# Reading a nanobody's interface with citrate lyase acyl carrier protein

Target, citrate lyase acyl carrier protein from the Asgard group (possibly one domain): MKIKKSAQAGSLESCDILISVEPNKQGSGVEINLDSPAYKQFGQQILEEIKEIVEKMNIQDVKIDAIDKGSLSYTIKARTETALLRASESEEDNE

Starting binder, a 113-residue nanobody: QVQLQESGGGLVQPGGSLRLSCAASGTIASINLIGWYRQAPGKERELVASIFKFGSTKYAESVEGRFTISRDNVKNTLYLQMNSLKPEDTAMYYCRDIVSGSWGQGTQVTVSS

The two are predicted to dock like this:
């Protein structure tokens, strides 16, 4: 699955996470920027959960901005998957 | 703590263009989500455009295709290029560090004949 365009999922509301994804240059790999109020305590876990979804979807090259407002693991994984699915859709197949 | 200062507002005719600037006192490149809001008389502030640290952008439907947000990390400045301006674009425009919630002071844009 390849990232074709920028896309987002989630929100900045309490207990949510805003995930923005965009294409990365071929061979550049996965780059994740994480902002979280729980960064020191749970930052590594949040990053691993995002990476888990990227690996599950077989994505090699992507840039991800993640802004966490105290979300749970289920929410992190769901928002990441939705953003990646949206970004893998062809622009010619969507409005 | 980043302080934000807008400039570039003014009076312009319909169909005209303006470029707004927002100077940051700290390092703008470290801001994870920054953008422009506007407040028309009698209305609430609304998001106009935003840009993520990696450069992904989002626009309000009413300005898409006419406005362009950009960030210059060397000049430490956020820009809003506004083309094809309409009277309904008249508002006070604010720069905001959306993650921290910090606001600038605002710059007035007036579009009238």
């Amino acid at each position: 699955m390849k990232i074709k365009k920028s896309a987002q999922a989630g929100s900045l509301e309490s207990c949510d996470i805003l995930i923005s994804v965009e294409p990365n240059k071929q061979g550049s790999g996965v780059e994740i920027n994480l902002d979280s109020p729980a960064y020191k305590q749970f930052g590594q876990q949040i990053l691993e959960e995002i990476k888990e979804i990227v690996e599950k979807m077989n994505i090699q090259d992507v840039k991800i901005d993640a802004i966490d407002k105290g979300s749970l693991s289920y929410t992190i994984k769901a928002r990441t998957e939705t953003a990646l699915l949206r970004a893998s859709e062809s622009e010619e197949d969507n409005e | 703590q980043v302080q934000l200062q807008e400039s570039g507002g003014g009076l312009v005719q319909p169909g005209g263009s303006l470029r707004l600037s927002c100077a940051a006192s700290g390092t703008i490149a470290s801001i994870n989500l920054i953008g422009w809001y506007r407040q028309a008389p009698g209305k609430e502030r609304e998001l106009v455009a935003s840009i993520f640290k990696f450069g992904s952008t989002k626009y309000a439907e009413s300005v898409e295709g006419r406005f362009t947000i950009s960030r210059d990390n060397v000049k430490n400045t956020l820009y809003l290029q506004m083309n094809s301006l309409k009277p309904e674009d008249t508002a006070m425009y604010y720069c905001r560090d959306i993650v921290s919630g910090s606001w600038g002071q605002g710059t007035q844009v007036t579009v009238s004949s």

The site lies mostly on the target's strands, where hydrophobic L18 and I67 sit among polar residues such as Q8, S20, N33, D35 and D65. The binder approaches with N32 and L33 from CDR1, F52, F54 and S56 from CDR2, and V99 from CDR3. Numbering is sequential along each chain.

Nothing is measured in a lab: every structure and outcome is a computed prediction. Each variant is compared with the parent, the best design so far, and its changes carry forward only if it becomes the new parent.

## 1. F52L and V99A

This pair is predicted to bind much more weakly. In the parent, binder F52 lies against the target's Q8, L18, S20, D65 and I67, and binder V99 also touches I67. The variant has no reliable modelled position. Both replacements are smaller and may leave this surface poorly covered, but their effects cannot be separated.

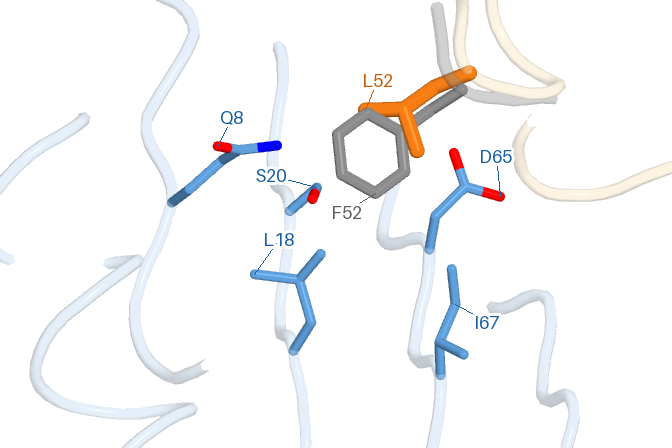
F52L near target Q8, L18, S20, D65 and I67, with the old side chain gray, the new one orange and target residues blue. Throughout, dashed lines are the polar contacts of just the one model drawn; the discussion ignores those that don't recur across predictions.

## 2. K53R and F54L

Predicted binding is far weaker, with no dependable placement. Binder K53 only grazes target N33 and D65, and arginine keeps its charge. Binder F54 rests across target E31, I32, N33, K63, I64 and D65, with a backbone hydrogen bond to D65. Losing that broad ring seems the likelier cause.

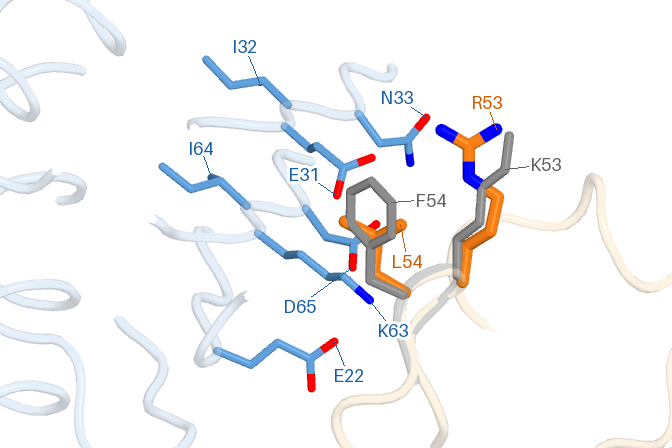
K53R and F54L laid onto the parent's pose, near target E31, N33, K63 and D65.

## 3. K53R and V99T

The variant is predicted to bind about as tightly as the parent, which stays. Binder R53 remains marginal, while T99, shaped much like valine, touches target D35 as well as I67. Binder S56 gains a hydrogen bond to target S6. Tolerance of arginine here strengthens the suspicion against F54L.

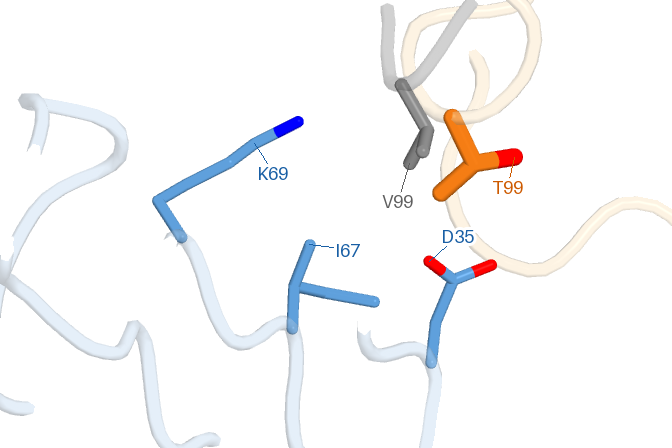
V99T beside target D35, I67 and K69.

## 4. N32L

On its own, this change is predicted to weaken binding greatly. Binder N32 hydrogen-bonds to target N33 and D35, which a leucine side chain cannot do. That loss may matter in this background, though the variant's placement is too uncertain to confirm it.

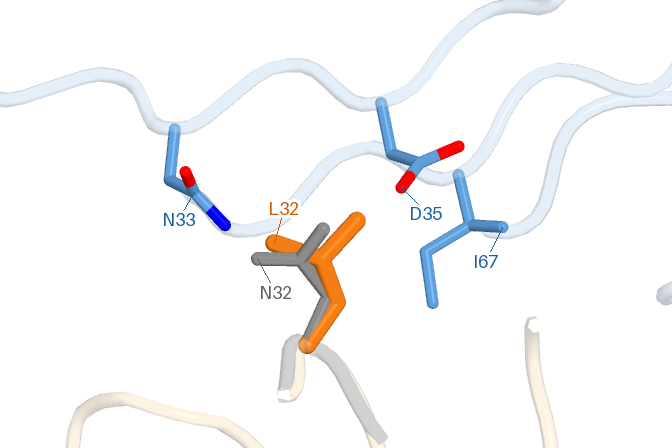
N32L laid onto the parent's pose, near target N33, D35 and I67.

## 5. V99W

With tryptophan here, the binder is predicted to bind much more weakly and has no convincing fit. The parent's compact V99 sits against target I67. A large double ring plausibly crowds this spot, despite being hydrophobic too.

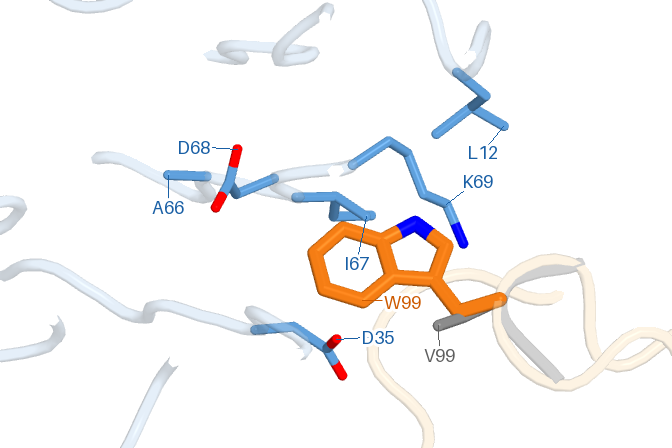
V99W laid onto the parent's pose, near target L12, D35, I67 and K69.

## 6. N32L and G55Y

Together these are predicted to bind more tightly, and the variant becomes the parent. Binder L32 trades asparagine's hydrogen bonds for packing against target N33, L34, D35 and I67. Backbone hydrogen bonds appear from binder K53 to target D65 and from binder V99 to target K69, while binder S56 loses its bond to target S20.

Since N32L alone fared badly, G55Y makes the difference in this background. Yet Y55, like the glycine, only brushes target E22, so its contacts do not explain why.

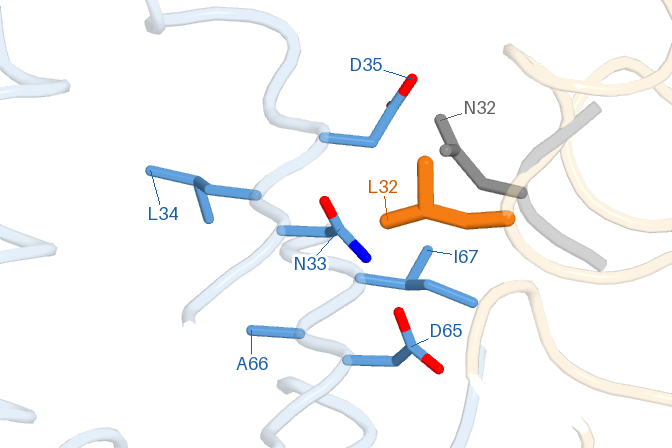
N32L beside target N33, L34, D35 and I67.

## 7. K58V

Tighter binding is predicted again, and V58 joins the parent. Both lysine and valine make scant contact with target Q8, but binder S56 gains a hydrogen bond to target E22. The benefit may be indirect, with valine, a good strand former, adjusting how CDR2 sits.

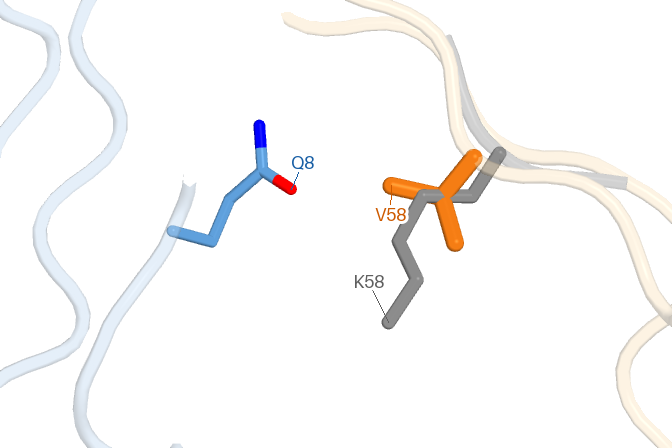
K58V beside target Q8.

## 8. F54Y

One added hydroxyl gives a variant predicted to bind far more weakly, without a trustworthy pose. Binder F54 lies across the target's E31–N33 and K63–D65 stretches. That snug position may offer the hydroxyl neither room nor a partner.

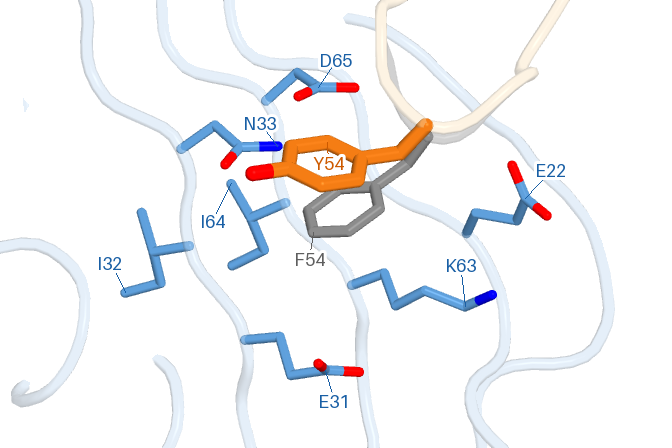
F54Y laid onto the parent's pose, near target E31, I32, N33, K63 and D65.

## 9. F54L and Y55I

The prediction is much weaker binding, and the docking is unresolved. Binder Y55 has little contact to lose at target E22, whereas F54 spans neighboring target strands. Leucine keeps the hydrophobicity but lacks the flat face, although Y55I could also contribute.

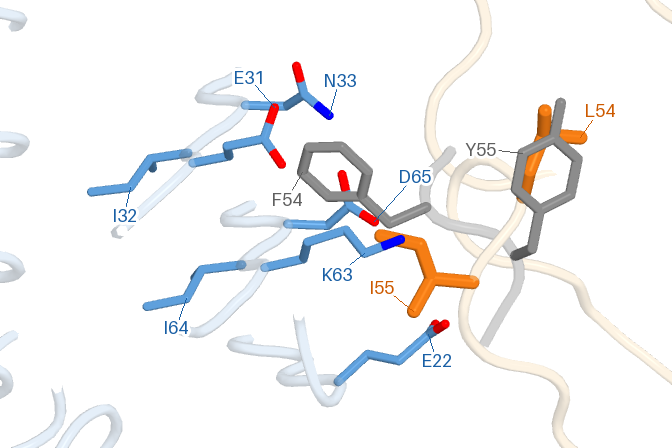
F54L and Y55I laid onto the parent's pose, near target E22, N33, K63 and D65.

## 10. L32A and F54L

This variant, too, is predicted to bind much more weakly. Alanine is probably too short to reproduce binder L32's packing on target N33, L34, D35 and I67, and the F54 ring goes as well. With no credible pose, neither loss can be singled out.

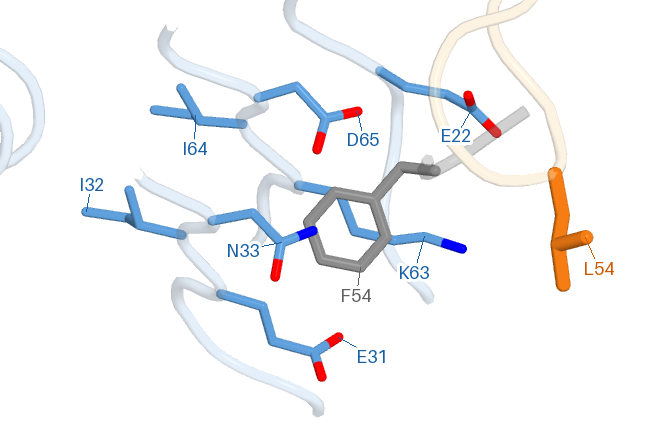
F54L laid onto the parent's pose, near target E31, N33, I64 and D65.

## 11. F54E and Y55T

Predicted binding weakens sharply and no clear fit emerges. Glutamate replaces the binder's ring with a negative charge near target E31 and D65, where repulsion could compound lost packing. The part played by T55, in a position that grazes target E22, is unknown.

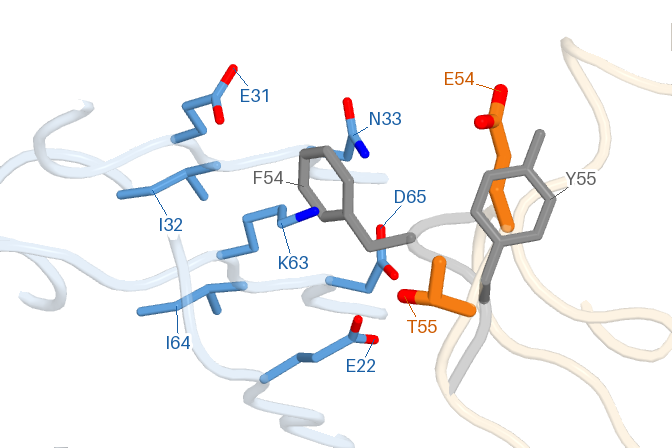
F54E and Y55T laid onto the parent's pose, near target E22, E31, K63 and D65.

## 12. I98T and V99T

These two threonines are predicted to bind far more weakly, although the complex still forms in the model. Binder T98 meets target L12 more closely than isoleucine did. Binder T99 keeps valine's contact with target D35 and backbone bond to K69, but loses I67. Because V99T was tolerated in variant 3, I98T or the altered background may be responsible.

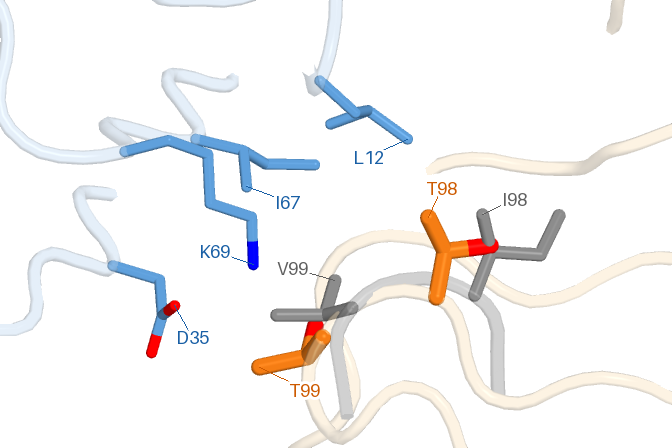
I98T and V99T beside target L12, D35, I67 and K69.

## 13. L32V and V99W

Much weaker binding is predicted, with the binder's position left uncertain. In the parent, binder L32 and V99 both touch target D35 and I67. The pair shortens one side chain and enlarges the other. Tryptophan was harmful alone, so this says little about V32.

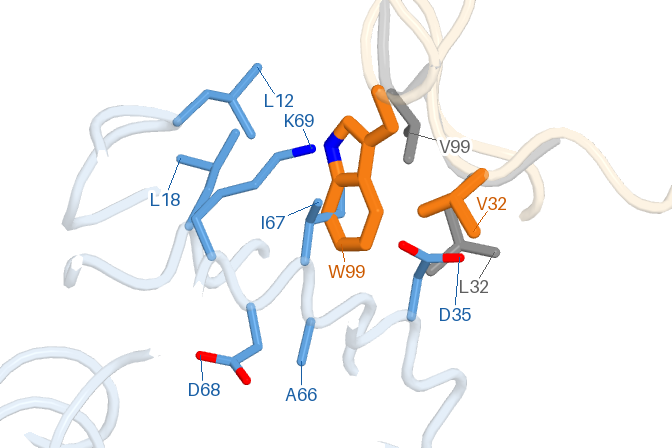
L32V and V99W laid onto the parent's pose, near target D35, I67 and K69.

## 14. F54Y and V99F

The combination is predicted to bind far more weakly and lacks a reliable pose. Phenylalanine may crowd binder V99's place against target D35 and I67. However, F54Y alone already had a similar outcome, so V99F cannot be judged.

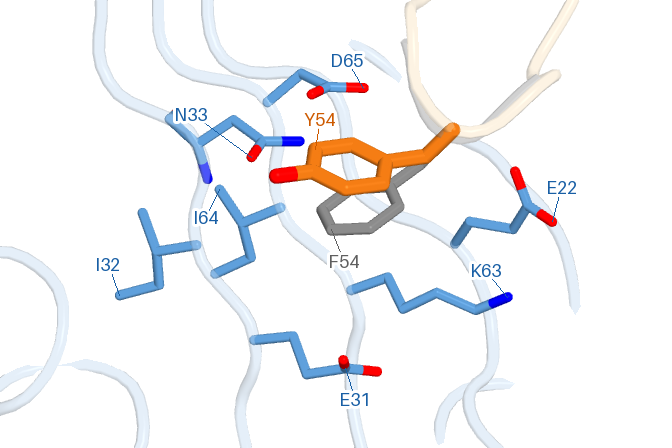
F54Y laid onto the parent's pose, near target E31, N33, K63 and D65.

## 15. F54S and S56Q

Here the binder is predicted to bind much more weakly, with no settled placement. Serine removes binder F54's broad packing surface. Glutamine is longer than binder S56 and may disturb its side-chain and backbone hydrogen bonds to target E22. Either could matter.

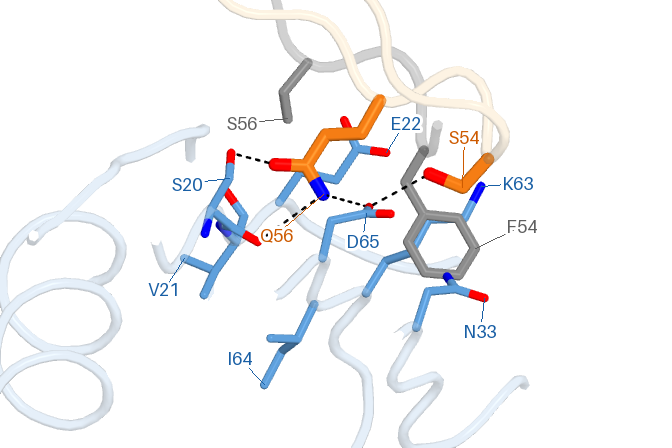
F54S and S56Q near target S20, E22, N33, K63 and D65.

## 16. F52Y

This single change is predicted to weaken binding severely, leaving no dependable fit. In this parent, binder F52 covers target Q8, L18, S20 and D65. Tyrosine keeps the ring, so the likely problem is accommodating a hydroxyl against that surface.

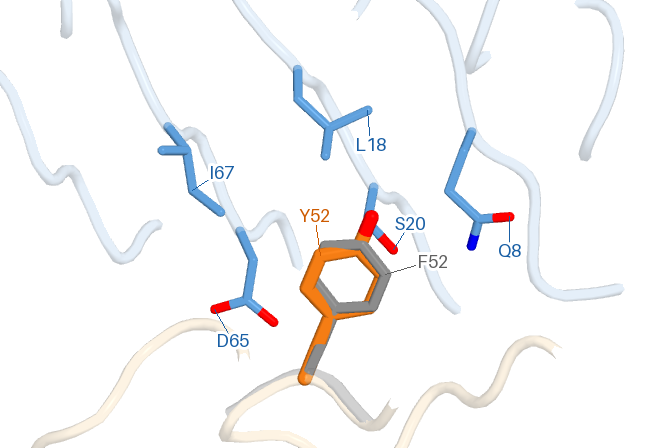
F52Y laid onto the parent's pose, near target Q8, L18, S20, D65 and I67.

## 17. L32M and Y55G

The variant is predicted to bind more tightly and becomes the parent. Binder M32 retains contact with target N33, D35 and I67, and reaches D65 in place of L34. Binder F52 regains target I67, while binder V99 loses target D35. Flexible methionine may fit this surface better, but the credit is shared with the restored G55, which still only grazes target E22. Tyrosine is evidently dispensable in this combination.

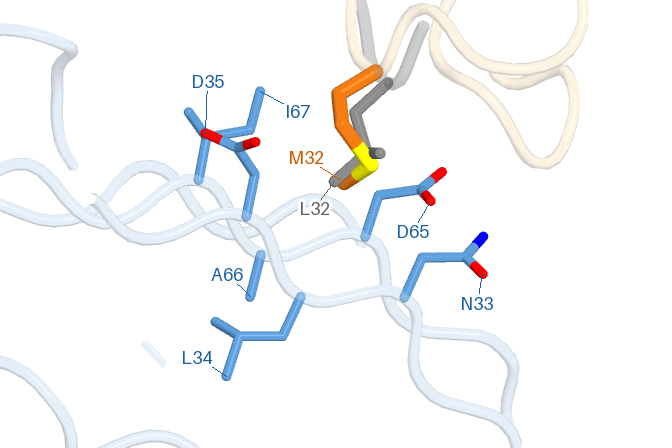
L32M beside target N33, L34, D35, D65 and I67.

## 18. F52H and F54H

The double histidine is predicted to bind far more weakly, without a convincing placement. The binder's two phenylalanines cover the target from L18 and I67 across to E31 and K63. Smaller, more polar rings probably pack less well there, though neither change is isolated.

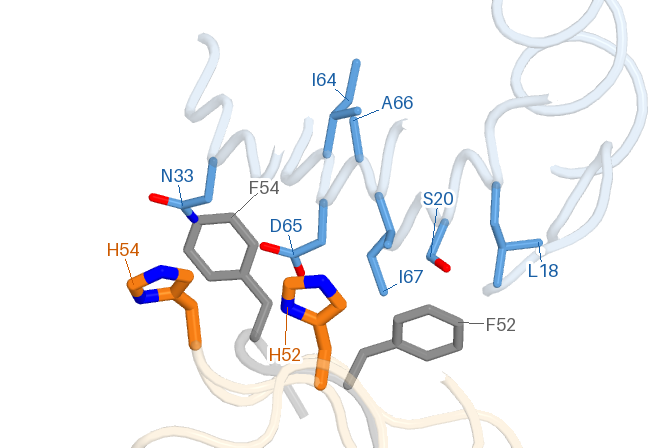
F52H and F54H near target L18, S20, N33, D65 and I67.

## What the predictions favor

The best design is variant 17, which differs from the start by N32M and K58V. It has a confidently modelled interface and is predicted to bind much more tightly than the starting nanobody.

Final sequence: QVQLQESGGGLVQPGGSLRLSCAASGTIASIMLIGWYRQAPGKERELVASIFKFGSTVYAESVEGRFTISRDNVKNTLYLQMNSLKPEDTAMYYCRDIVSGSWGQGTQVTVSS

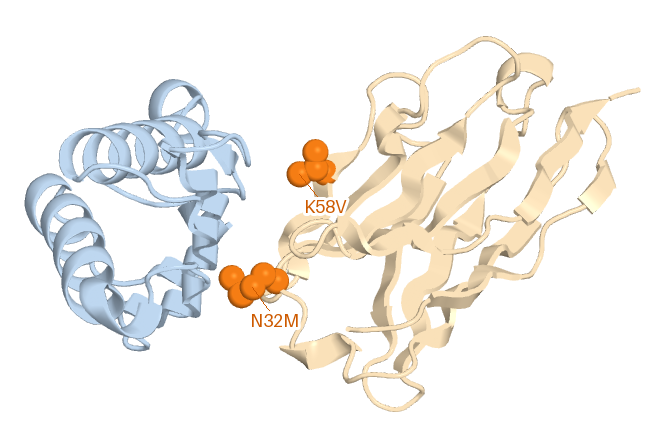
The final complex, with the target pale blue, the binder pale orange and side chains that differ from the start as orange spheres.

The predictions favor phenylalanine at binder positions 52 and 54, the first over target L18 and I67, the second across the E31–N33 and K63–D65 stretches. Every variant replacing either fared much worse, though only the tyrosine changes were tried alone.

Around target I67, they favor binder L33, a compact valine at 99 and a flexible methionine at 32, where the effect of a hydrophobic residue depends on the rest of the design. Backbone hydrogen bonds from binder K53 and F54 to target D65, and from binder V99 to target K69, complement this packing. A small serine at binder 56 bonds to target E22, and valine is preferred to lysine at binder 58.

The predictions argue against adding hydroxyls to the two rings, replacing them with smaller or polar side chains, putting tryptophan at binder 99, or pairing threonines at 98 and 99.